# A Nanobody Against a Thiomicrospira STAS Domain

A single glutamine stood at the heart of the binding site, projecting from a helix to form hydrogen bonds with three nanobody side chains. It belonged to the target, a STAS domain-containing protein from Thiomicrospira. The structures and binding effects described here, however plausible, were computed and not measured.

Target sequence: MSSQVTLPENLTIHHINDHFAELKQSILSENENLVFDAGQIDSIDTSGLQMLLALVENLKSREVSFNWQNVNSTLKDNALNIGLVSQLQLQ

Starting nanobody: QVQLQESGGGLVQAGGSLRLSCKASGINIDEVLLTWYRQAPGKERELVALISLDGRVRTVDSVKGRFTISRDNVQNTVYLEMNNLKPEDTAVYYCNAISYEGLQFYWGQGTQVTVSS

In silico complex, binder last:
């Protein structure tokens, strides 16, 4: 059974600790397949990208598959600027 | 208990170089996502460079070509080599680690870097 994780609107340094605590429970409880829904992301900084990379690395290390839905230009452009598009599997 | 200890900061003239160290204890650095952050006065803390579990490195555009992140698994230490320093690089530099297995988040106390013009 797959589950969906909806990423929050503000993935920035001021909010990242709270978001990370909330998201990690959903990530660590998933053993099969996970879908990241990026449609609500309105702002993201480099700490938000670091968090996403850590979540993806956790899933990869446990051989849990994942996919992205609703990727917007905010996420894709910021990931491109720091060179994380391929590691996050954003195409 | 996991601890991260930064060192190597200080006062340097513009154009100079520094090497920051982040020594880890209680965790092996080859089991974590390692990142250097900095926070300039009046600014938000920002990522500078990271090294992922597979050894790939990334740096932000503002320091690309000038800063290099690396790690020494024997000394359990991550480094930030900073060259051609500019006054805008003045900040407190923080080491950050996230363990990939448990998603545990760790910060160091920071080391001050001051670049005089």
């Amino acid at each position: 059974m797959s589950s969906q994780v909806t990423l929050p609107e503000n993935l920035t340094i001021h909010h990242i600790n709270d978001h990370f605590a909330e998201l990690k429970q959903s990530i660590l409880s998933e053993n099969e397949n996970l879908v990241f829904d990026a449609g609500q992301i309105d702002s993201i900084d480099t700490s938000g990208l670091q968090m996403l990379l850590a979540l993806v690395e956790n899933l990869k290390s446990r051989e849990v598959s994942f996919n992205w839905q609703n990727v917007n230009s905010t996420l894709k452009d910021n990931a491109l600027n720091i060179g994380l598009v391929s590691q996050l599997q954003l195409q | 208990q996991v601890q991260l200890q930064e060192s190597g900061g200080g006062l340097v003239q513009a154009g100079g170089s520094l090497r920051l160290s982040c020594k880890a204890s209680g965790i092996n650095i080859d089991e974590v996502l390692l990142t250097w952050y900095r926070q300039a006065p009046g600014k938000e803390r920002e990522l500078v460079a990271l090294i992922s579990l597979d050894g790939r490195v990334r740096t932000v555009d503002s320091v690309k070509g000038r800063f290099t992140i690396s790690r020494d698994n024997v000394q359990n230490t991550v480094y930030l080599e900073m060259n051609n320093l500019k006054p805008e690089d003045t900040a407190v530099y923080y080491c950050n680690a996230i363990s990939y297995e448990g998603l545990q988040f760790y910060w160091g106390q920071g080391t001050q870097v001051t670049v005089s013009s």

Residues are numbered sequentially along each chain, not by an antibody scheme. The target's glutamine, Gln50, was held by binder Thr35, Tyr37 and Asn96. Nearby, Leu103 of the binder's third complementarity-determining loop, CDR3, lay in a largely hydrophobic pocket between target helices, while CDR2 reached target Gly83 and Gln87. Each step made replacements in the parent, the best design up to that point, and was judged against it.

## 1. N96L+Y100T

The N96L+Y100T variant was predicted to bind about as well as the parent, which was kept. In CDR3, Leu96 gave up the hydrogen bond to target Gln50. Thr100 lost target Ser61 but kept the contact with Glu57 and the backbone hydrogen bond to Asn58. A new hydrogen bond from binder Gln104 to target Lys24 may have offset the losses.

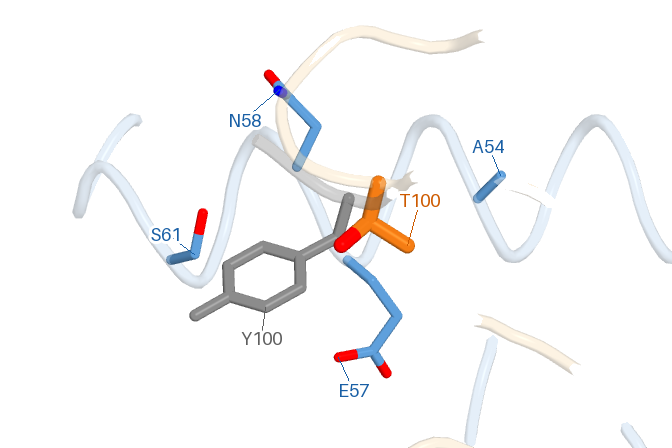
Y100T beside target Ala54, Glu57, Asn58 and Ser61, with the old side chain gray, the new one orange and target residues blue. Each close-up shows one of several predicted models, with close polar atoms joined by dashes; only those that persist from model to model count as bonds in the text.

## 2. T35E+I98Q

Modeling suggested that, upon T35E+I98Q, the binder lost much of its affinity. Thr35 in CDR1 had hydrogen-bonded to target Gln50, and Ile98 in CDR3 had covered target Phe20, Gln50 and Ala54. The variant could not be placed reliably. Burying a charge and an amide here was probably costly, though their effects could not be separated.

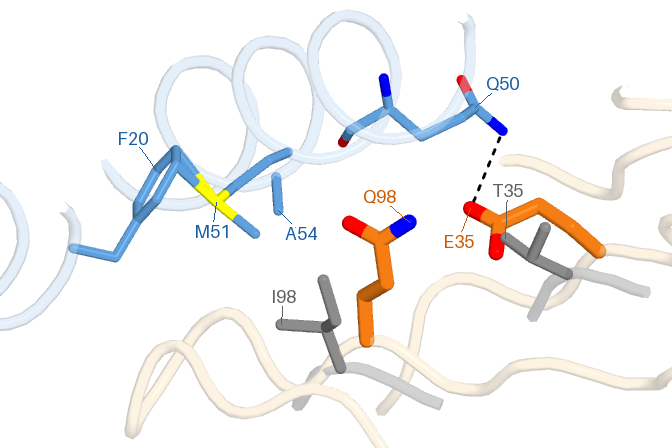
T35E+I98Q near target Phe20, Gln50, Met51 and Ala54.

## 3. S52L+Y100L

The binder was altered by S52L+Y100L, and its predicted grip tightened greatly. In CDR2, Leu52 traded serine's hydrogen bond to target Gln87 for packing against that residue. In CDR3, Leu100 touched target Ala54 instead of Ser61, retaining Glu57 and the backbone bond to Asn58. Better burial of nonpolar surface was a plausible cause, but neither leucine could be credited alone. This variant became the parent.

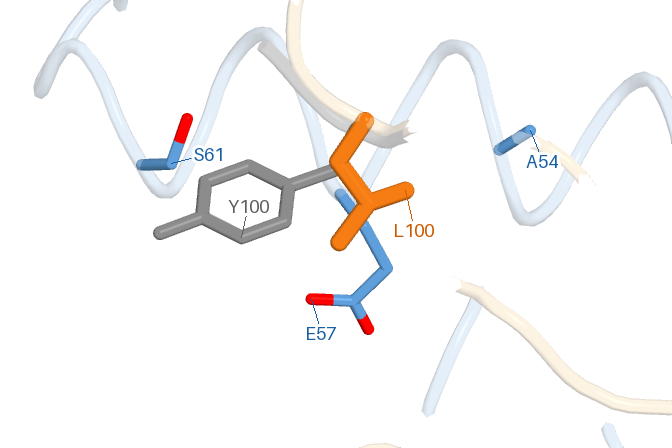
Y100L beside target Ala54, Glu57 and Ser61.

## 4. L33Y+F105W

When L33Y+F105W was put into the binder, computed affinity fell. Tyr33 in CDR1 added target Glu57 to its contacts with Leu53 and Ala54, and Trp105 in CDR3 reached target Ile16 as well as Phe20. However, binder Leu100 shifted from target Ala54 to Ser61, and binder Leu103 lost target Leu55. The larger rings may have disturbed neighboring packing.

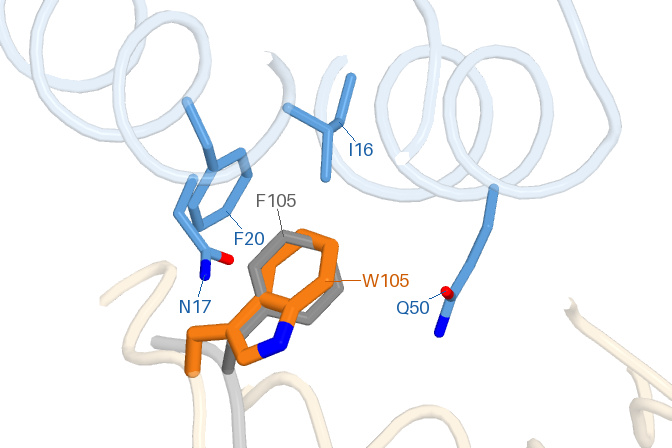
F105W among target Ile16, Asn17, Phe20 and Gln50.

## 5. E101A

The E101A variant was expected to bind about as avidly as the parent and was not adopted. Glu101 in CDR3 had only grazed target Asn58, and alanine lay just as lightly against target Leu28 and Asn58. The carboxylate apparently contributed little.

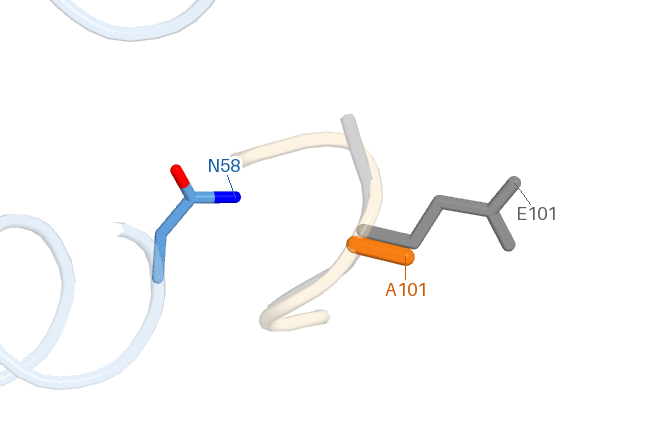
E101A next to target Asn58.

## 6. L103F

Modeling indicated that L103F cost the binder affinity. Leu103 in CDR3 had fitted among target Phe20, Lys24, Ile27, Leu28, Ala54, Leu55 and Asn58, and phenylalanine kept all but Ala54. Elsewhere, new packing appeared against target Ile13, Leu53 and Ile82, while binder Glu44 ceased to rest on target His14. A flat ring probably matched the pocket less well than leucine did.

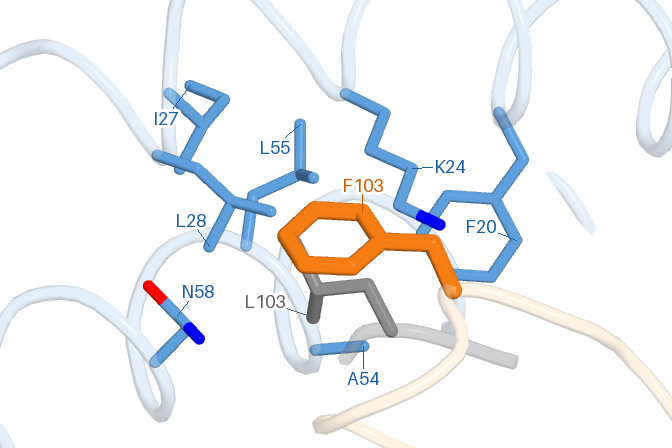
L103F amid target Phe20, Lys24, Ile27, Leu28, Ala54, Leu55 and Asn58.

## 7. R58Q+N96Q

The replacements R58Q+N96Q loosened the binder's modeled grip. Arg58 in CDR2 had lain against target Ile82 and Gly83 and hydrogen-bonded to the Gly83 backbone, whereas the shorter glutamine scarcely reached either. Gln96 in CDR3 preserved the bond to target Gln50, so the contacts pointed toward the missing arginine without proving it responsible.

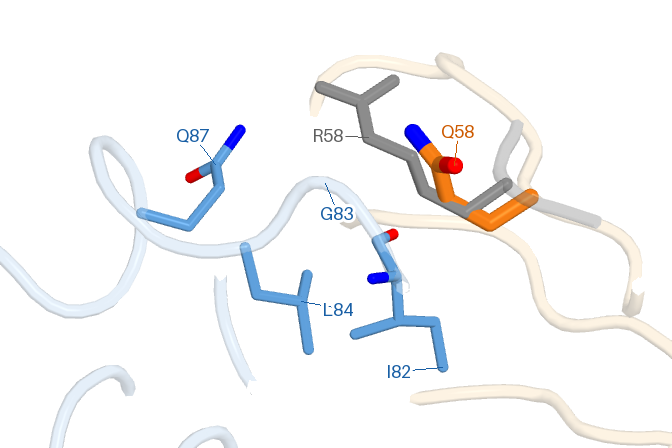
R58Q near target Ile82, Gly83, Leu84 and Gln87.

## 8. I98S+L103D

With I98S+L103D in the binder, predicted affinity fell steeply, and no dependable model of the complex emerged. Both CDR3 residues had covered the nonpolar surface around target Phe20 and Ala54. Serine would presumably leave a gap, while aspartate would have to shed water to enter a hydrophobic pocket.

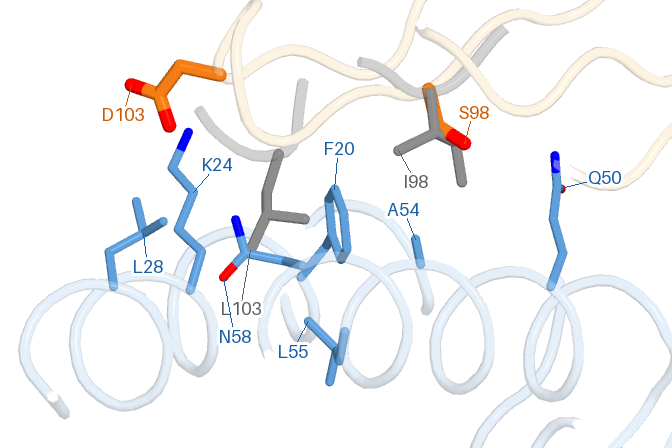
I98S+L103D laid onto the parent's pose, near target Phe20, Lys24, Leu28, Gln50, Ala54 and Leu55.

## 9. I98K

The I98K variant was predicted to bind less avidly than the parent. Lys98 in CDR3 formed a hydrogen bond to target Gln50 but abandoned Phe20 and Ala54, and binder Tyr37 and Asn96 lost their own bonds to Gln50. The lysine seemed to disrupt more than it supplied, despite a new backbone bond from binder Gly102 to target Lys24.

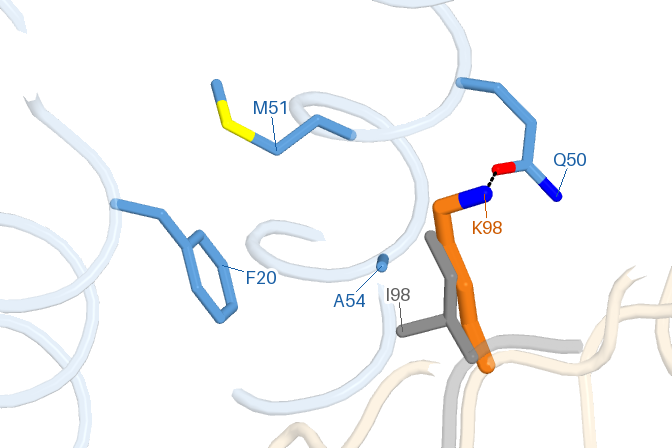
I98K beside target Phe20, Gln50, Met51 and Ala54.

## 10. R56F+L103I

Modeling suggested that, upon R56F+L103I, the binder lost affinity. Phe56 in CDR2 rested on target Gln87, which arginine had only brushed. In CDR3, however, Ile103 missed target Ile27 and Ala54, and Ile98 lost target Phe20. Isoleucine branches closer to the backbone than leucine and may have filled the pocket less well, although it was not tested alone.

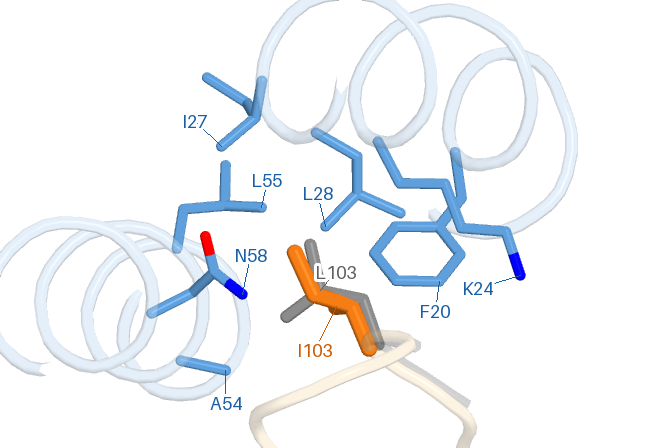
L103I amid target Phe20, Lys24, Ile27, Leu28, Ala54, Leu55 and Asn58.

## 11. L50K+F105L

The binder was altered by L50K+F105L, and its computed grip weakened greatly, leaving no trustworthy bound structure. Leu50 in CDR2 had sat at the edge of contact with target Leu53 and Leu84, and Phe105 in CDR3 had leaned on target Phe20. A charge beside those leucines was a plausible liability, but the shorter side chain at binder position 105 may also have mattered.

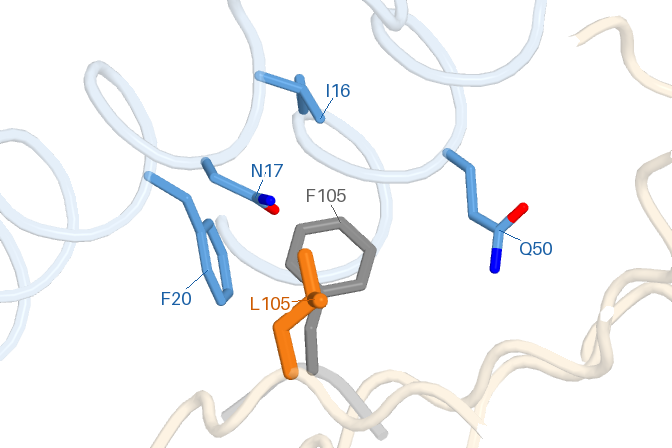
F105L near target Ile16, Asn17, Phe20 and Gln50.

## 12. F105M

When F105M was introduced, predicted affinity rose, and the variant became the parent. Met105 in CDR3 lay against target Phe20 just as phenylalanine had, so the contacts did not explain the gain. Methionine's flexible, sulfur-containing chain may have conformed better to the aromatic ring.

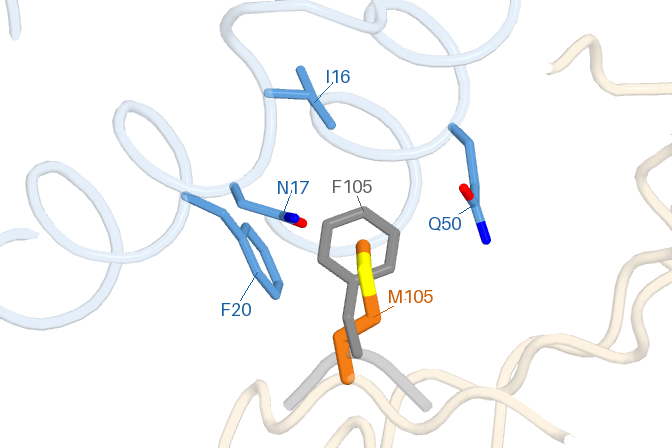
F105M near target Ile16, Asn17, Phe20 and Gln50.

## 13. R58E+E101A

The R58E+E101A variant was expected to bind far less avidly than the parent. In CDR2, Glu58 lost target Gly83 and only skimmed Ile82, while Leu52 parted from target Gln87. Ala101 in CDR3 gained a backbone bond to target Asn58. Since E101A alone had been neutral in an earlier parent, suspicion fell on Glu58, whose carboxylate cannot donate a hydrogen bond to a backbone carbonyl.

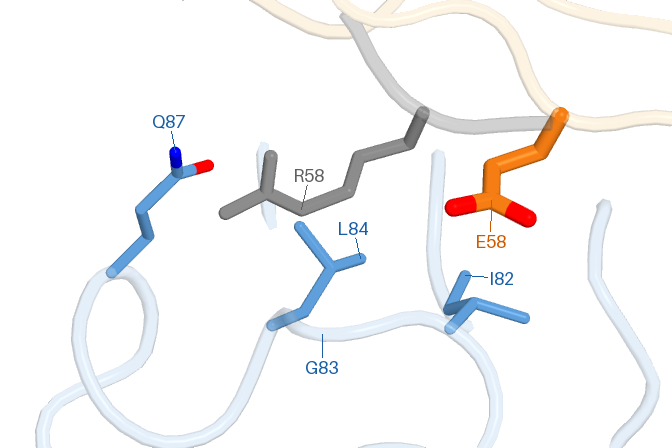
R58E beside target Ile82, Gly83, Leu84 and Gln87.

## 14. L52F+R58T

In the models, L52F+R58T lowered the binder's affinity. Within CDR2, Phe52 spread from target Gln87 onto Leu53 and Leu84, while Thr58 bonded to the backbone of target Ile82 instead of Gly83. The binder's own Leu53 lost target Glu57. The new contacts apparently did not make up for those surrendered.

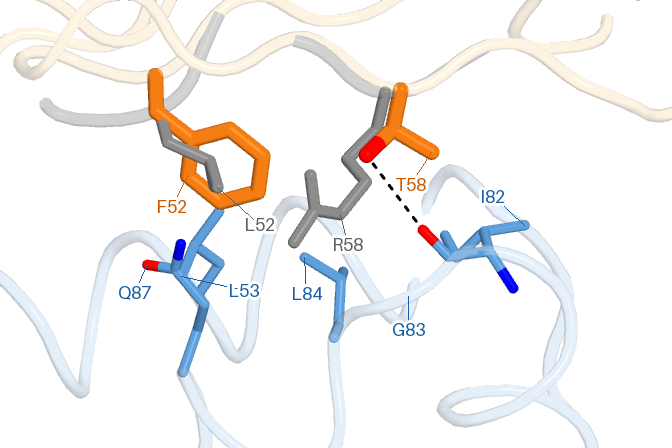
L52F+R58T near target Leu53, Ile82, Gly83, Leu84 and Gln87.

## 15. I98M+L103M

The binder received I98M+L103M, and its predicted hold loosened. In CDR3, Met98 kept isoleucine's partners and added target Met51, but Met103 lost target Ile27 and Ala54. Both replacements were nonpolar, which suggested that this region was sensitive to shape as well as hydrophobicity.

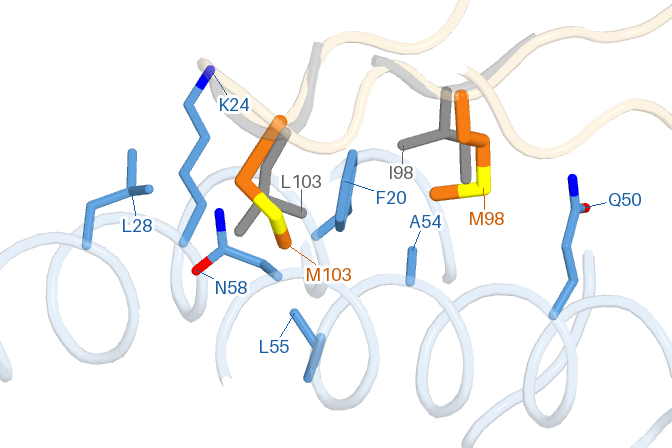
I98M+L103M among target Phe20, Lys24, Leu28, Gln50, Ala54 and Leu55.

## 16. G102K+Q104D

When G102K+Q104D was put into the binder, computed affinity rose. In CDR3, Asp104 formed a salt bridge with target Lys24, where glutamine had made a hydrogen bond. Lys102, like glycine, hardly met target Lys24 and Leu28. The charge pair was the likelier explanation, though neither replacement was isolated. Both were carried forward in the new parent.

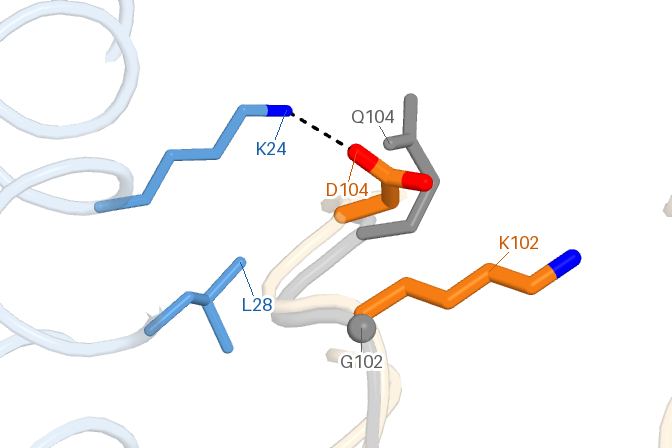
G102K+Q104D beside target Lys24 and Leu28.

## 17. I29V+R58E

The I29V+R58E variant was predicted to bind less avidly than the parent. Position 29 in CDR1 made no lasting target contact with either side chain. In CDR2, Glu58 again forfeited the bond to target Gly83, and binder Leu52 and Leu53 lost target Gln87 and Glu57, respectively. Arginine may therefore have helped to seat the whole loop.

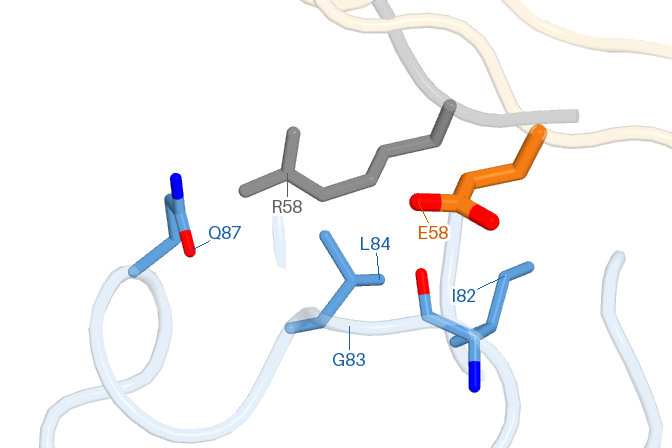
R58E near target Ile82, Gly83, Leu84 and Gln87.

## 18. R56I

Modeling suggested that, upon R56I, the binder retained its affinity, and the parent was kept. Either side chain at this CDR2 position merely brushed target Gln87. Binder Leu52 moved from Gln87 to target Leu53, and binder Leu53 left target Glu57, suggesting that those lost contacts were not essential in themselves.

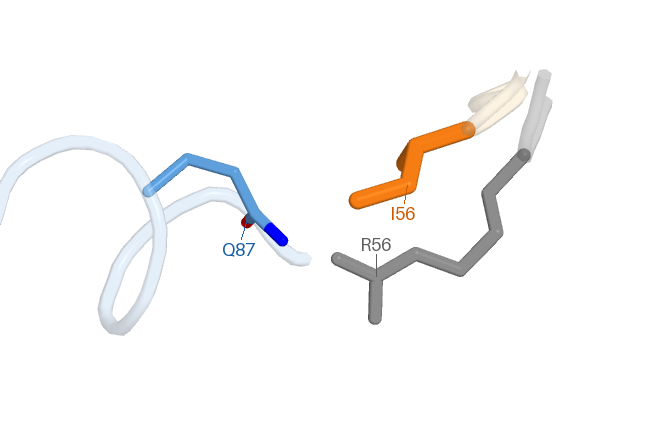
R56I next to target Gln87.

## 19. L33Y+R58S

The binder was altered by L33Y+R58S, and its modeled grip loosened sharply. Tyr33 in CDR1 exchanged target Ala54 for Gln50. Ser58 in CDR2 bonded to the backbone of target Ile82 but lost arginine's packing and its bond to Gly83. Binder Leu52, Leu53 and Leu100 also lost contacts. Both positions had figured in earlier predicted losses, and either could have contributed.

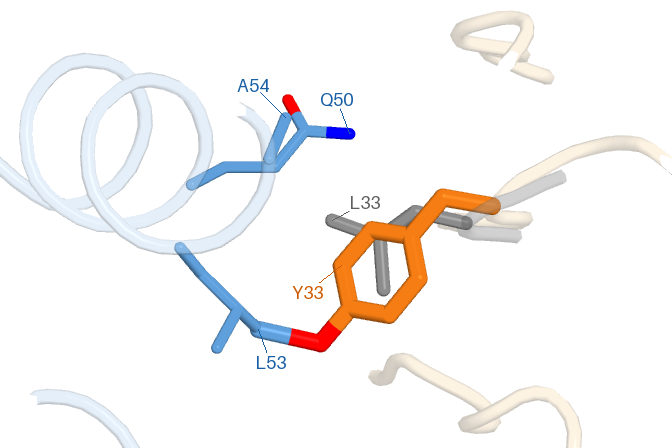
L33Y beside target Gln50, Leu53 and Ala54.

## The resulting design and the target's preferences

The best design was that of step 16. It carried S52L+Y100L+G102K+Q104D+F105M and was predicted to bind far better than the starting nanobody, with a confidently modeled interface.

Final sequence: QVQLQESGGGLVQAGGSLRLSCKASGINIDEVLLTWYRQAPGKERELVALILLDGRVRTVDSVKGRFTISRDNVQNTVYLEMNNLKPEDTAVYYCNAISLEKLDMYWGQGTQVTVSS

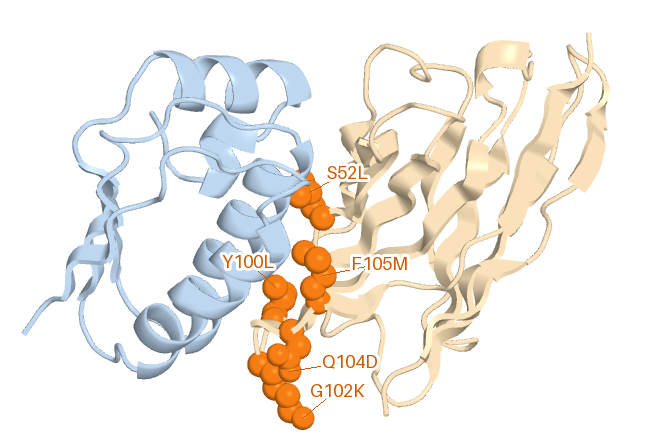
The final complex, with the target pale blue, the binder pale orange and side chains that differ from the start as orange spheres.

The predictions favored a nonpolar CDR3 surface of particular shape: Leu103 in the pocket between the target's helices, Ile98 across target Phe20 and Ala54, and Met105 against Phe20. Leucines at binder positions 52 and 100 were favored as a pair.

Around this core, the favored polar contacts were specific. Binder Thr35, Tyr37 and Asn96 hydrogen-bonded to target Gln50, though Asn96 appeared replaceable. Binder Arg58 offered a long hydrogen-bond donor to the backbone of target Gly83, and every variant lacking it fared worse, although each carried a second replacement. Binder Asp104, introduced with Lys102, supplied a negative charge opposite target Lys24. Binder positions 56 and 101 tolerated the single replacements tried.

The models disfavored polar or charged residues at binder position 98, every tested alternative to Leu103, and shorter or acidic substitutes for Arg58. Variants with a charge at binder position 35 or 50, or tyrosine at 33, also lost predicted affinity, though these were seen only in paired replacements. Overall, the predictions favored close fit over added bulk, with charged groups placed where the target offered a partner.